Fitting a nanobody to an OmpH family protein

One glutamate stands apart on the surface we are about to explore: it sits on a loop, while the rest of the site is helical. It belongs to our target, an OmpH family outer membrane protein from Gammaproteobacteria.

Here is the target: MKKMMILVAMWLLASSSVWAQSQPVIGIINLEQALFNTDAARALEENTRSQFRTDEERLERLNGELREIIERAQRDESIMSEDELRQLNSDAEEKQVQMQVIAERLQNAWNQRQQQFIESQRQFLGQAIEAVVQEGSYDIVLNAEAVAYFNNSFDITALVTAKLNELAR

And here is our starting binder, a nanobody: QVQLVESGGGLVQAGGSLRLSCVVSGSLFVGFMMGWYRQAPGKQRELVAAIKIRGITKYVDSVKGRFTISKDNAKKTVYLQMNSLKPEDTADYFCNLQYFVDPDDSVWGQGTQVTVSS

Co-folded model of the target and the binder:
Amino acid sequence: MKKMMILVAMWLLASSSVWAQSQPVIGIINLEQALFNTDAARALEENTRSQFRTDEERLERLNGELREIIERAQRDESIMSEDELRQLNSDAEEKQVQMQVIAERLQNAWNQRQQQFIESQRQFLGQAIEAVVQEGSYDIVLNAEAVAYFNNSFDITALVTAKLNELAR
Amino acid sequence: QVQLVESGGGLVQAGGSLRLSCVVSGSLFVGFMMGWYRQAPGKQRELVAAIKIRGITKYVDSVKGRFTISKDNAKKTVYLQMNSLKPEDTADYFCNLQYFVDPDDSVWGQGTQVTVSS
Repeated sequence: MKKMMILVAMWLLASSSVWAQSQPVIGIINLEQALFNTDAARALEENTRSQFRTDEERLERLNGELREIIERAQRDESIMSEDELRQLNSDAEEKQVQMQVIAERLQNAWNQRQQQFIESQRQFLGQAIEAVVQEGSYDIVLNAEAVAYFNNSFDITALVTAKLNELAR
Repeated sequence: QVQLVESGGGLVQAGGSLRLSCVVSGSLFVGFMMGWYRQAPGKQRELVAAIKIRGITKYVDSVKGRFTISKDNAKKTVYLQMNSLKPEDTADYFCNLQYFVDPDDSVWGQGTQVTVSS
């Protein structure tokens, strides 16, 4: 609904610029899509998936070991000594502490990698947008989030992605 | 078989206090997270308070400063001290023990009703 108001206003502006013999050259960019479609983003995703795979496998192993402890307690607790039950509780707690540490590390690593990637690309993003604007003589570039509707002919996201890939070389 | 038995619910006037208890039966009193959830009629179950294995506590904003979660390992019991009760706290309160990282793989109690009259 809010994006519809902006598209209507742009439509009206385009109509009213007949006097200027040219209409403004407008580009629409999805900034997030421009960044995350880059070769650098794909490399980050591949690296991140590889790192998470190792930790996820460790979590799955710990989860399986904890299930075995619980099943043994459910099956055998009435015939186990106090010392055996105390050992099962200690073993379960140890597994749960390790699982919590790994889960927290995964969450922190994901957040940190996303933040580091965005920060590493900020300067290049500005340069890429400027280059695309100069090459296409754009008068204005709008964020897609601010626009309720646009024709794909206005979309410069892929051009900015391509420029970002060039700058990373 | 691990079972959770809640107690301490009841009818109380606004501004009053209740202490809920959740006794964990069985040999294992270890949880990735232990907590209290509540469900008012026609609403979804929501987290109220939780305590993690390393003692970190979490509370929903609406109860912060009024409710306190604690545990007693020797008694295998999790407590919820509820002070300054409000009519909007009226709900069934459920104890939850999460052994695993996946919260859907957890054990629930049968619940205890808390009714706060205005």

We number sequentially along each chain, without an antibody numbering scheme, and call the binder's three recognition loops CDR1, CDR2 and CDR3. However plausible they look, all the structures and binding effects here are computed, and none is measured. A script chooses the mutations, always applying them to the best design so far.

Design 1. We begin in the binder's CDR2, with arginine 54 to phenylalanine. The starting binder has no reliable placement on the target, so we cannot say what the arginine touches. With this mutation, predicted affinity falls. The placement stays uncertain, so no contact explains the cost of trading a positive charge for an aromatic ring.

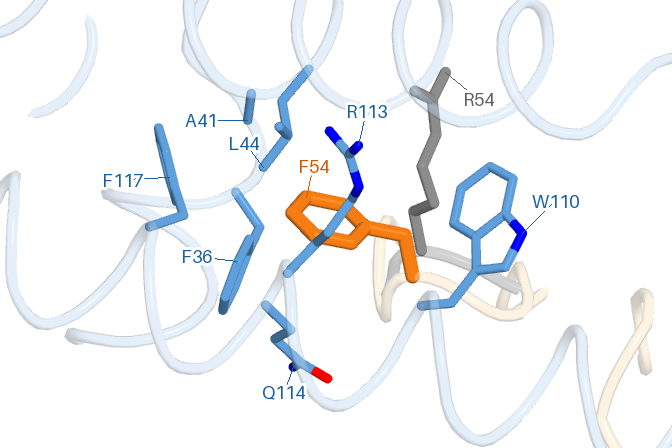
Arginine 54 to phenylalanine near target Trp110, Arg113 and Phe117, with the old binder overlaid on the new pose; in close-ups, old side chains are gray, new ones orange and target residues blue. The close-ups each come from a single predicted structure, whose polar contacts are dashed; some don't hold up in repeat predictions, and the text doesn't count them.

Design 2. Next comes leucine 28 to aspartate, in CDR1, where the partners are also unknown. If we make this mutation, the binder is expected to bind worse. No dependable pose emerges, but the position may prefer a hydrophobic side chain, since aspartate is costly to take out of water.

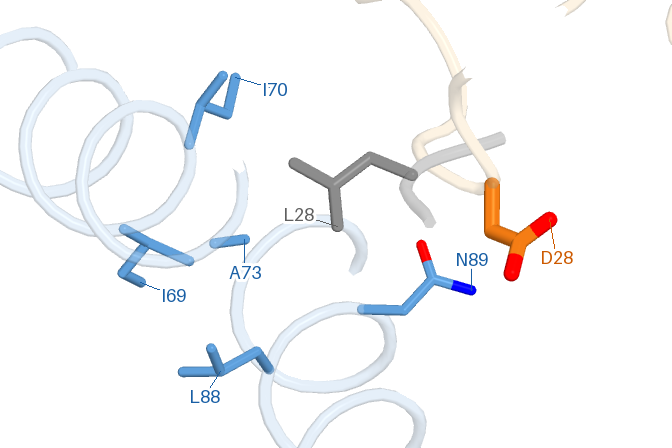
Leucine 28 to aspartate, with target Ile69, Ile70 and Leu88.

Design 3. In CDR3, still without known contacts, we pair tyrosine 99 to tryptophan with valine 101 to arginine. Together they render the modelled binder less sticky. One adds bulk and the other length and charge, but the pose remains unresolved and we cannot blame either alone.

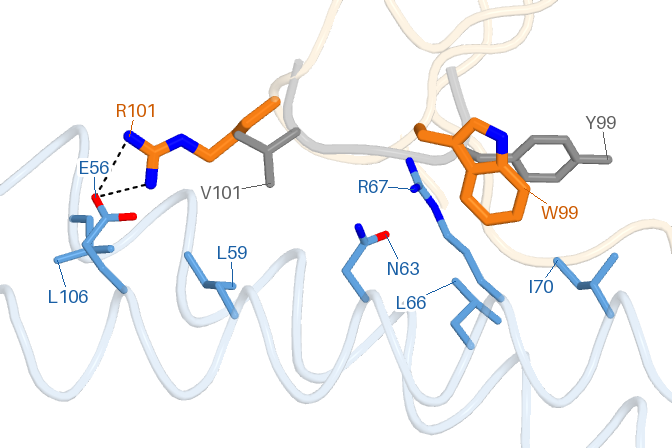
Tyrosine 99 to tryptophan and valine 101 to arginine, with target Asn63, Leu66, Arg67 and Ile70.

Design 4. Glycine 31 to asparagine adds a polar side chain to CDR1, at a position with no established partner. Judged against the best design so far, the predicted hold is neither firmer nor looser. We still cannot place the binder, and we keep the glycine.

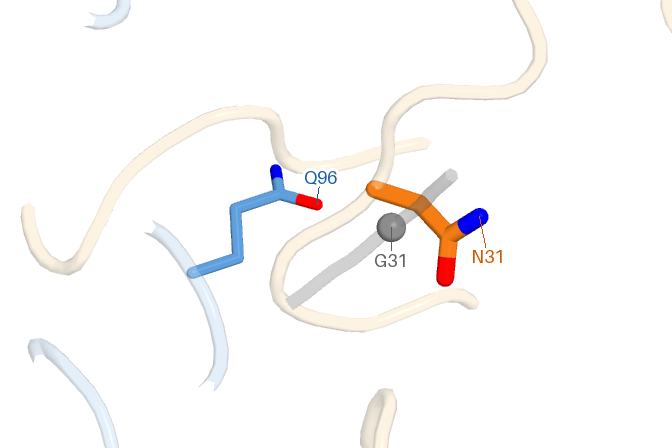
Glycine 31 to asparagine, with target Gln96.

Design 5. Now we combine leucine 28 to aspartate with arginine 54 to methionine, both without assigned contacts. This variant loses predicted affinity. Its docking is uncertain too, and because the aspartate is unfavorable by itself, we learn little about the methionine.

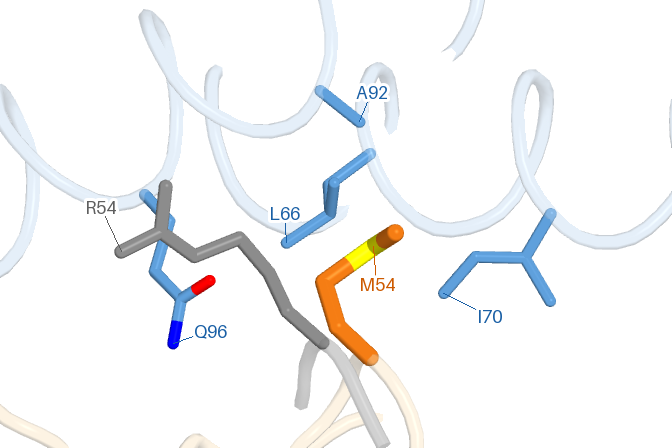
Arginine 54 to methionine, with target Leu66, Ile70, Ala92 and Gln96.

Design 6. We try arginine 54 to glycine, removing a side chain whose partners remain unknown. Binding drops, according to the model. There is no trustworthy pose, but with both a large ring and no side chain faring poorly, arginine's charge or reach may matter.

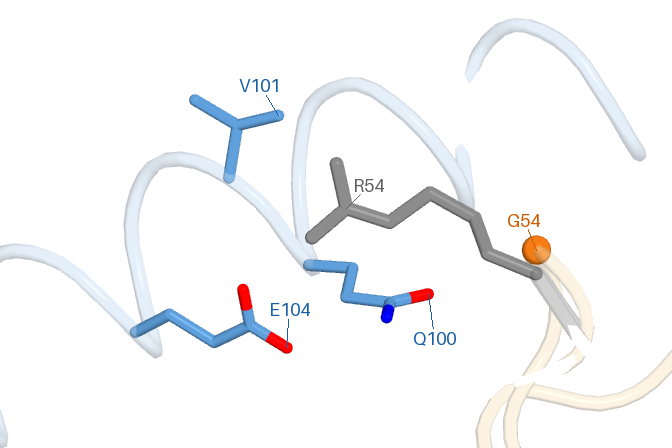
Arginine 54 to glycine, with target Gln100, Val101 and Glu104.

Design 7. We modify CDR1 through serine 27 to alanine and glycine 31 to threonine, neither yet located against the target. Predicted affinity holds steady. The pose is still unsettled, so we can say only that these modest side chains seem tolerated together.

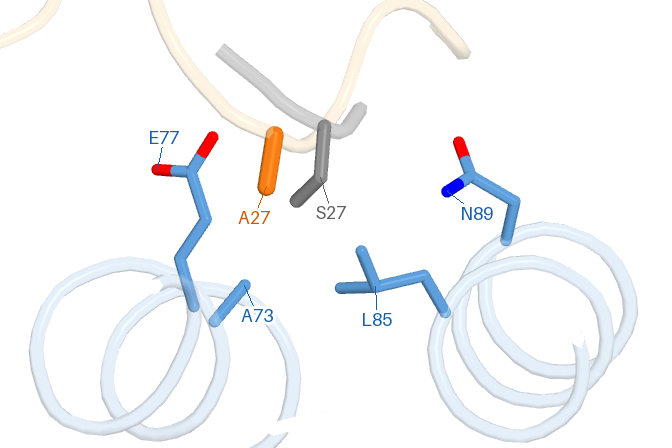
Serine 27 to alanine, with target Ala73, Glu77, Leu85 and Asn89.

Design 8. Take leucine 28 to threonine with arginine 54 to alanine, again with no contacts to go on. With both shortened, the binder is expected to bind worse. No reliable pose explains it, although the result agrees with our other replacements at these positions. The starting sequence still stands.

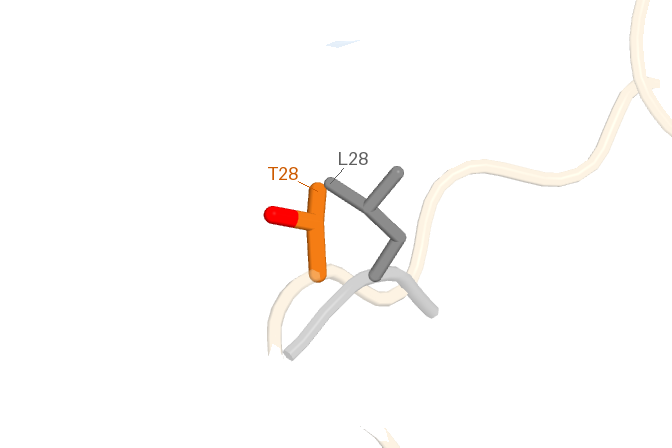
Leucine 28 to threonine, with no target residue close enough to draw.

Design 9. Here we make phenylalanine 29 to methionine in CDR1 and isoleucine 53 to valine in CDR2, whose partners are likewise unknown. The pair renders the modelled binder stickier, and both mutations carry forward. Now we have a credible pose. The binder's Met29 makes a backbone hydrogen bond with target Asn89, and its Val53 rests against target Gln96, Val97 and Gln100. Slimmer hydrophobic side chains may let the loops settle against the helix, though we cannot divide the credit.

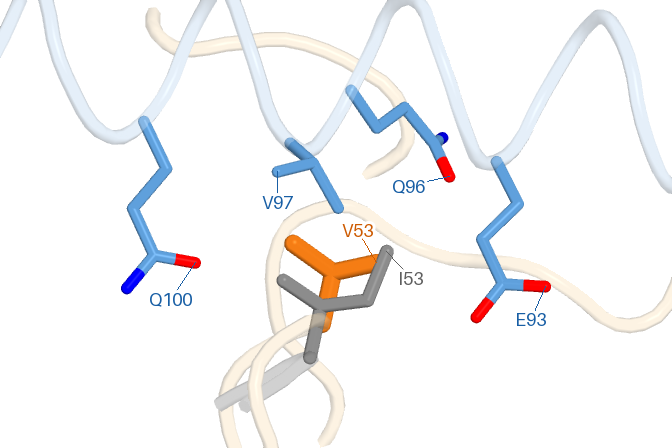
Isoleucine 53 to valine, with target Glu93, Gln96, Val97 and Gln100.

Design 10. Consider serine 27 to methionine. The serine lies against the target's loop glutamate, Glu77, hydrogen bonding to it through side chain and backbone, and has a backbone bond to target Asn89. Compared with the best design so far, the variant's predicted hold is looser. Methionine touches target Ala73, Glu77 and Leu85 and keeps the Asn89 bond, but loses the bonds to Glu77. Since alanine seemed tolerable earlier, the trouble may be bulk displacing the backbone as much as the missing hydroxyl.

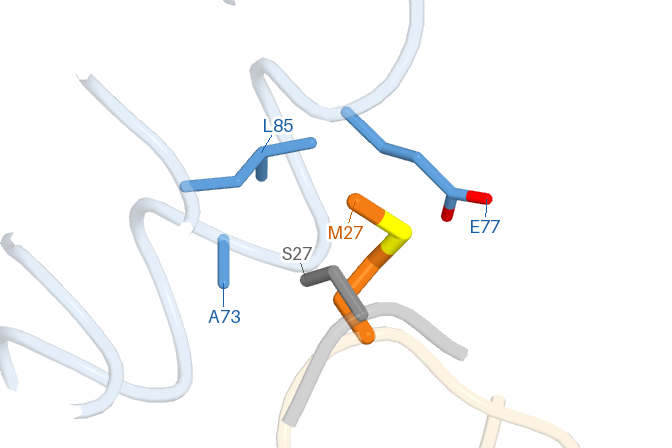
Serine 27 to methionine, with target Ala73, Glu77 and Leu85.

Design 11. Glycine 31 to serine alters a residue that only grazes target Gln96. This variant keeps its predicted affinity. Serine gains a backbone hydrogen bond to Gln96, but an extra bond need not pay, perhaps because it replaces one to water. Glycine stays.

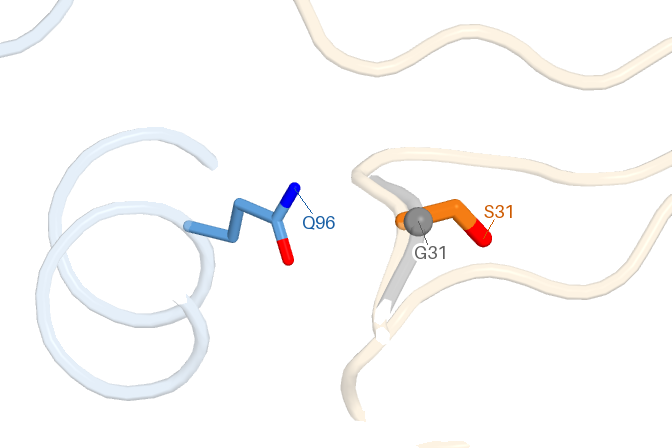
Glycine 31 to serine, with target Gln96.

Design 12. We try tyrosine 99 to phenylalanine, where the binder's ring leans on target Ile70 and a backbone hydrogen bond reaches target Gln96. Binding holds steady in the model. Both contacts survive, suggesting that the hydroxyl contributes little. We retain tyrosine.

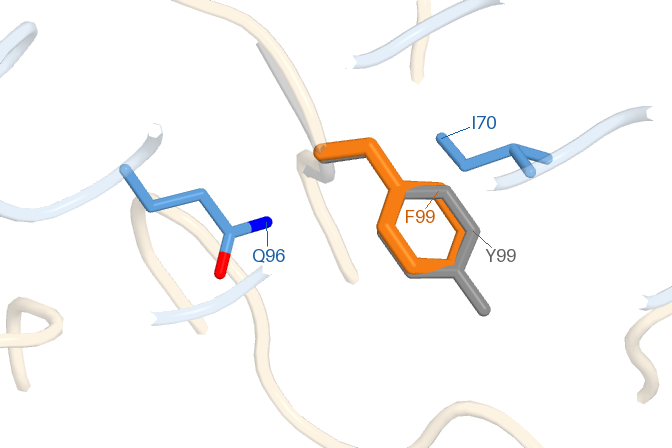
Tyrosine 99 to phenylalanine, with target Ile70 and Gln96.

Design 13. Now we make serine 27 to aspartate and glycine 31 to aspartate. The serine bonds to target Glu77 and Asn89, while the glycine brushes target Gln96. Predicted affinity falls sharply, and the binder no longer docks convincingly. Repulsion between Asp27 and the target's Glu77 is a likely contributor, but either new charge could be responsible.

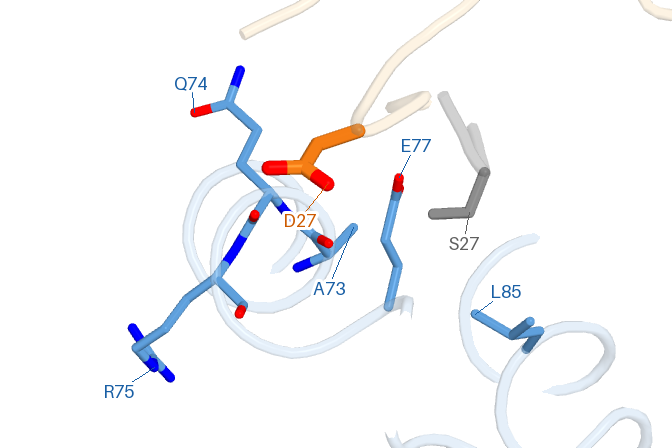
Serine 27 to aspartate, overlaid on the earlier pose, with target Ala73, Gln74, Glu77 and Leu85.

Design 14. In CDR2 we make lysine 52 to valine. The lysine lies along target Gln100 and forms a salt bridge with target Glu104. With this mutation, the binder is expected to bind worse. Valine keeps the Gln100 contact but cannot pair with a glutamate, which probably explains the loss.

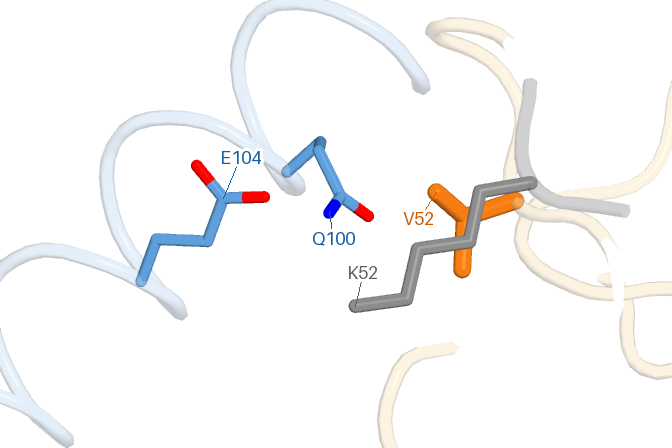
Lysine 52 to valine, with target Gln100 and Glu104.

Design 15. We pair glycine 26 to glutamate, in CDR1, with arginine 54 to valine. The glycine just reaches target Glu77. The arginine presses against target Val97 and Gln100, has a backbone bond to Gln100, and forms a salt bridge with target Glu104. These mutations render the modelled binder far less sticky, and its placement becomes unreliable. We have put an acid beside one glutamate and removed a positive partner from another, and either may hurt.

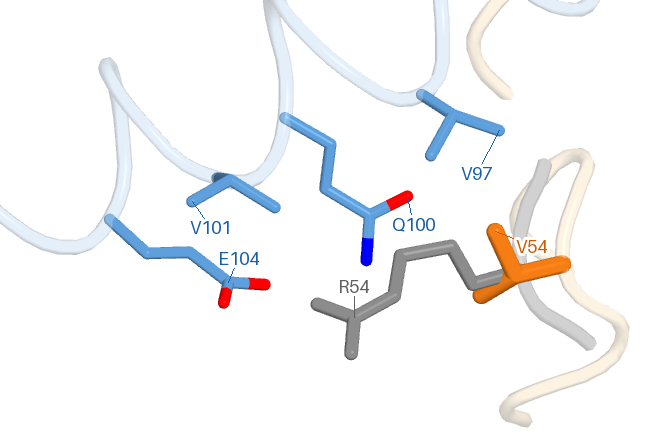
Arginine 54 to valine, overlaid on the earlier pose, with target Val97, Gln100 and Glu104.

Design 16. Here methionine 29 to phenylalanine, a reversion, accompanies tyrosine 99 to arginine. The methionine has its backbone bond to target Asn89, and the tyrosine contacts target Ile70 and Gln96. Against the best design so far, the predicted hold is looser, and the pose turns uncertain. Arginine may be a poor partner for hydrophobic Ile70, or the restored ring may unsettle CDR1; we cannot separate the two.

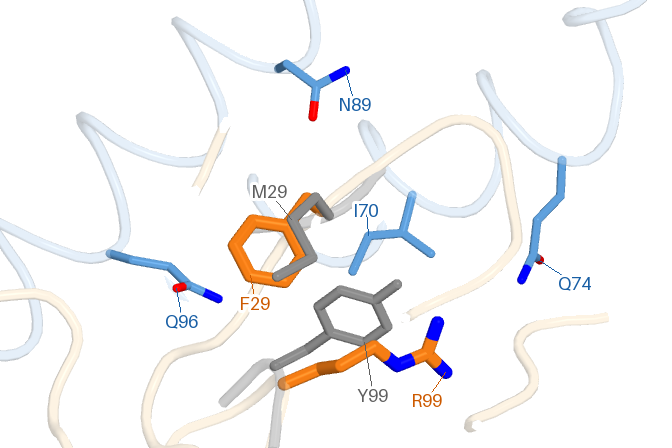
Tyrosine 99 to arginine and methionine 29 to phenylalanine, with target Ile70, Gln74, Asn89 and Gln96.

Design 17. In CDR1, phenylalanine 32 to isoleucine replaces a ring that sits against target Met99 and Gln100. The variant gains predicted affinity, and we carry it forward. Isoleucine keeps both contacts and adds target Gln96, so a compact, branched side chain may fit this stretch of helix more closely.

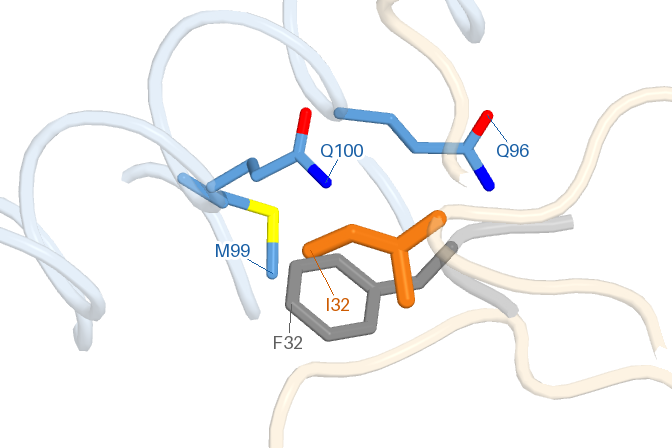
Phenylalanine 32 to isoleucine, with target Gln96, Met99 and Gln100.

Design 18. We try glycine 26 to valine, at the residue that skims target Glu77. Binding rises in the model, and we keep the mutation. Valine nestles against target Ala73 and Gln74, plausibly filling space without bringing a charge near Glu77. The loop's other contacts shift too. The binder's Leu28 and Val30 gain contact with target Ala92, and a backbone bond to target Gln96 passes from Val30 to Gly31, while Leu28 leaves target Ala73 and Ile32 leaves target Met99. The gain may therefore involve the whole loop.

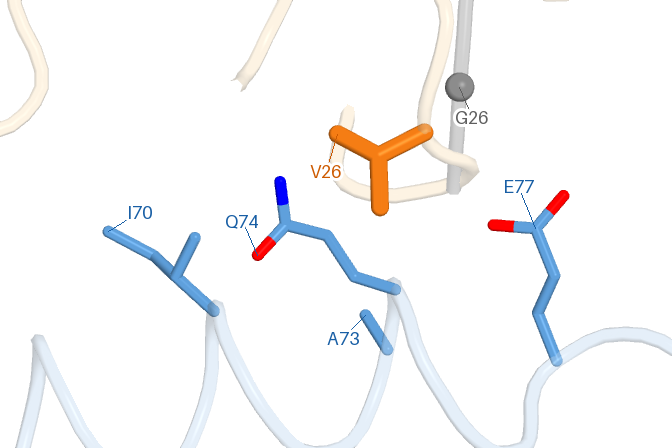
Glycine 26 to valine, with target Ile70, Ala73, Gln74 and Glu77.

That is our best design overall. It carries Val26, Met29, Ile32 and Val53, and is predicted to bind far better than the start, although confidence in its interface is only moderate.

Here is its sequence: QVQLVESGGGLVQAGGSLRLSCVVSVSLMVGIMMGWYRQAPGKQRELVAAIKVRGITKYVDSVKGRFTISKDNAKKTVYLQMNSLKPEDTADYFCNLQYFVDPDDSVWGQGTQVTVSS

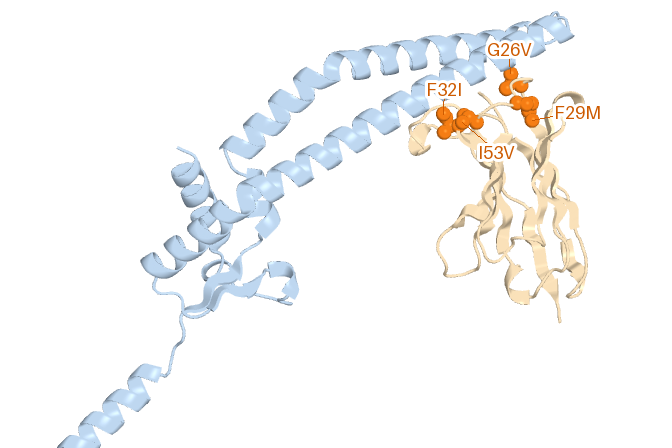
The final complex, with the target pale blue, the binder pale orange and side chains that differ from the start as orange spheres.

So what does this target want? The predictions favor a CDR1 that lies close along the helices, mixing hydrophobic packing with backbone hydrogen bonds. They favor valine at binder position 26 against target Ala73 and Gln74, a small serine at 27 by Glu77 and Asn89, leucine at 28 against Ile69, Ile70 and Ala92, and isoleucine at 32 against Gln96. Methionine at 29 and valine at 53 are supported as a pair, while 31 tolerates small neutral residues.

In CDR2, the predictions favor keeping Lys52 and Arg54, though their salt bridges to target Glu104 are absent from the final model, where Arg54 meets target Glu93 and Val97. The salt bridge there joins the binder's framework Lys76 to target Glu77. In CDR3, tyrosine or phenylalanine at 99 suits target Ile70. The binder's Phe100 covers target Asn63, Leu66, Arg67, Ile70 and Met99, and its Val101 meets target Met99 and Ala103, though neither is tested alone.

What the predictions discourage is acid in CDR1, a long side chain at 27, and stripping positive charge from CDR2.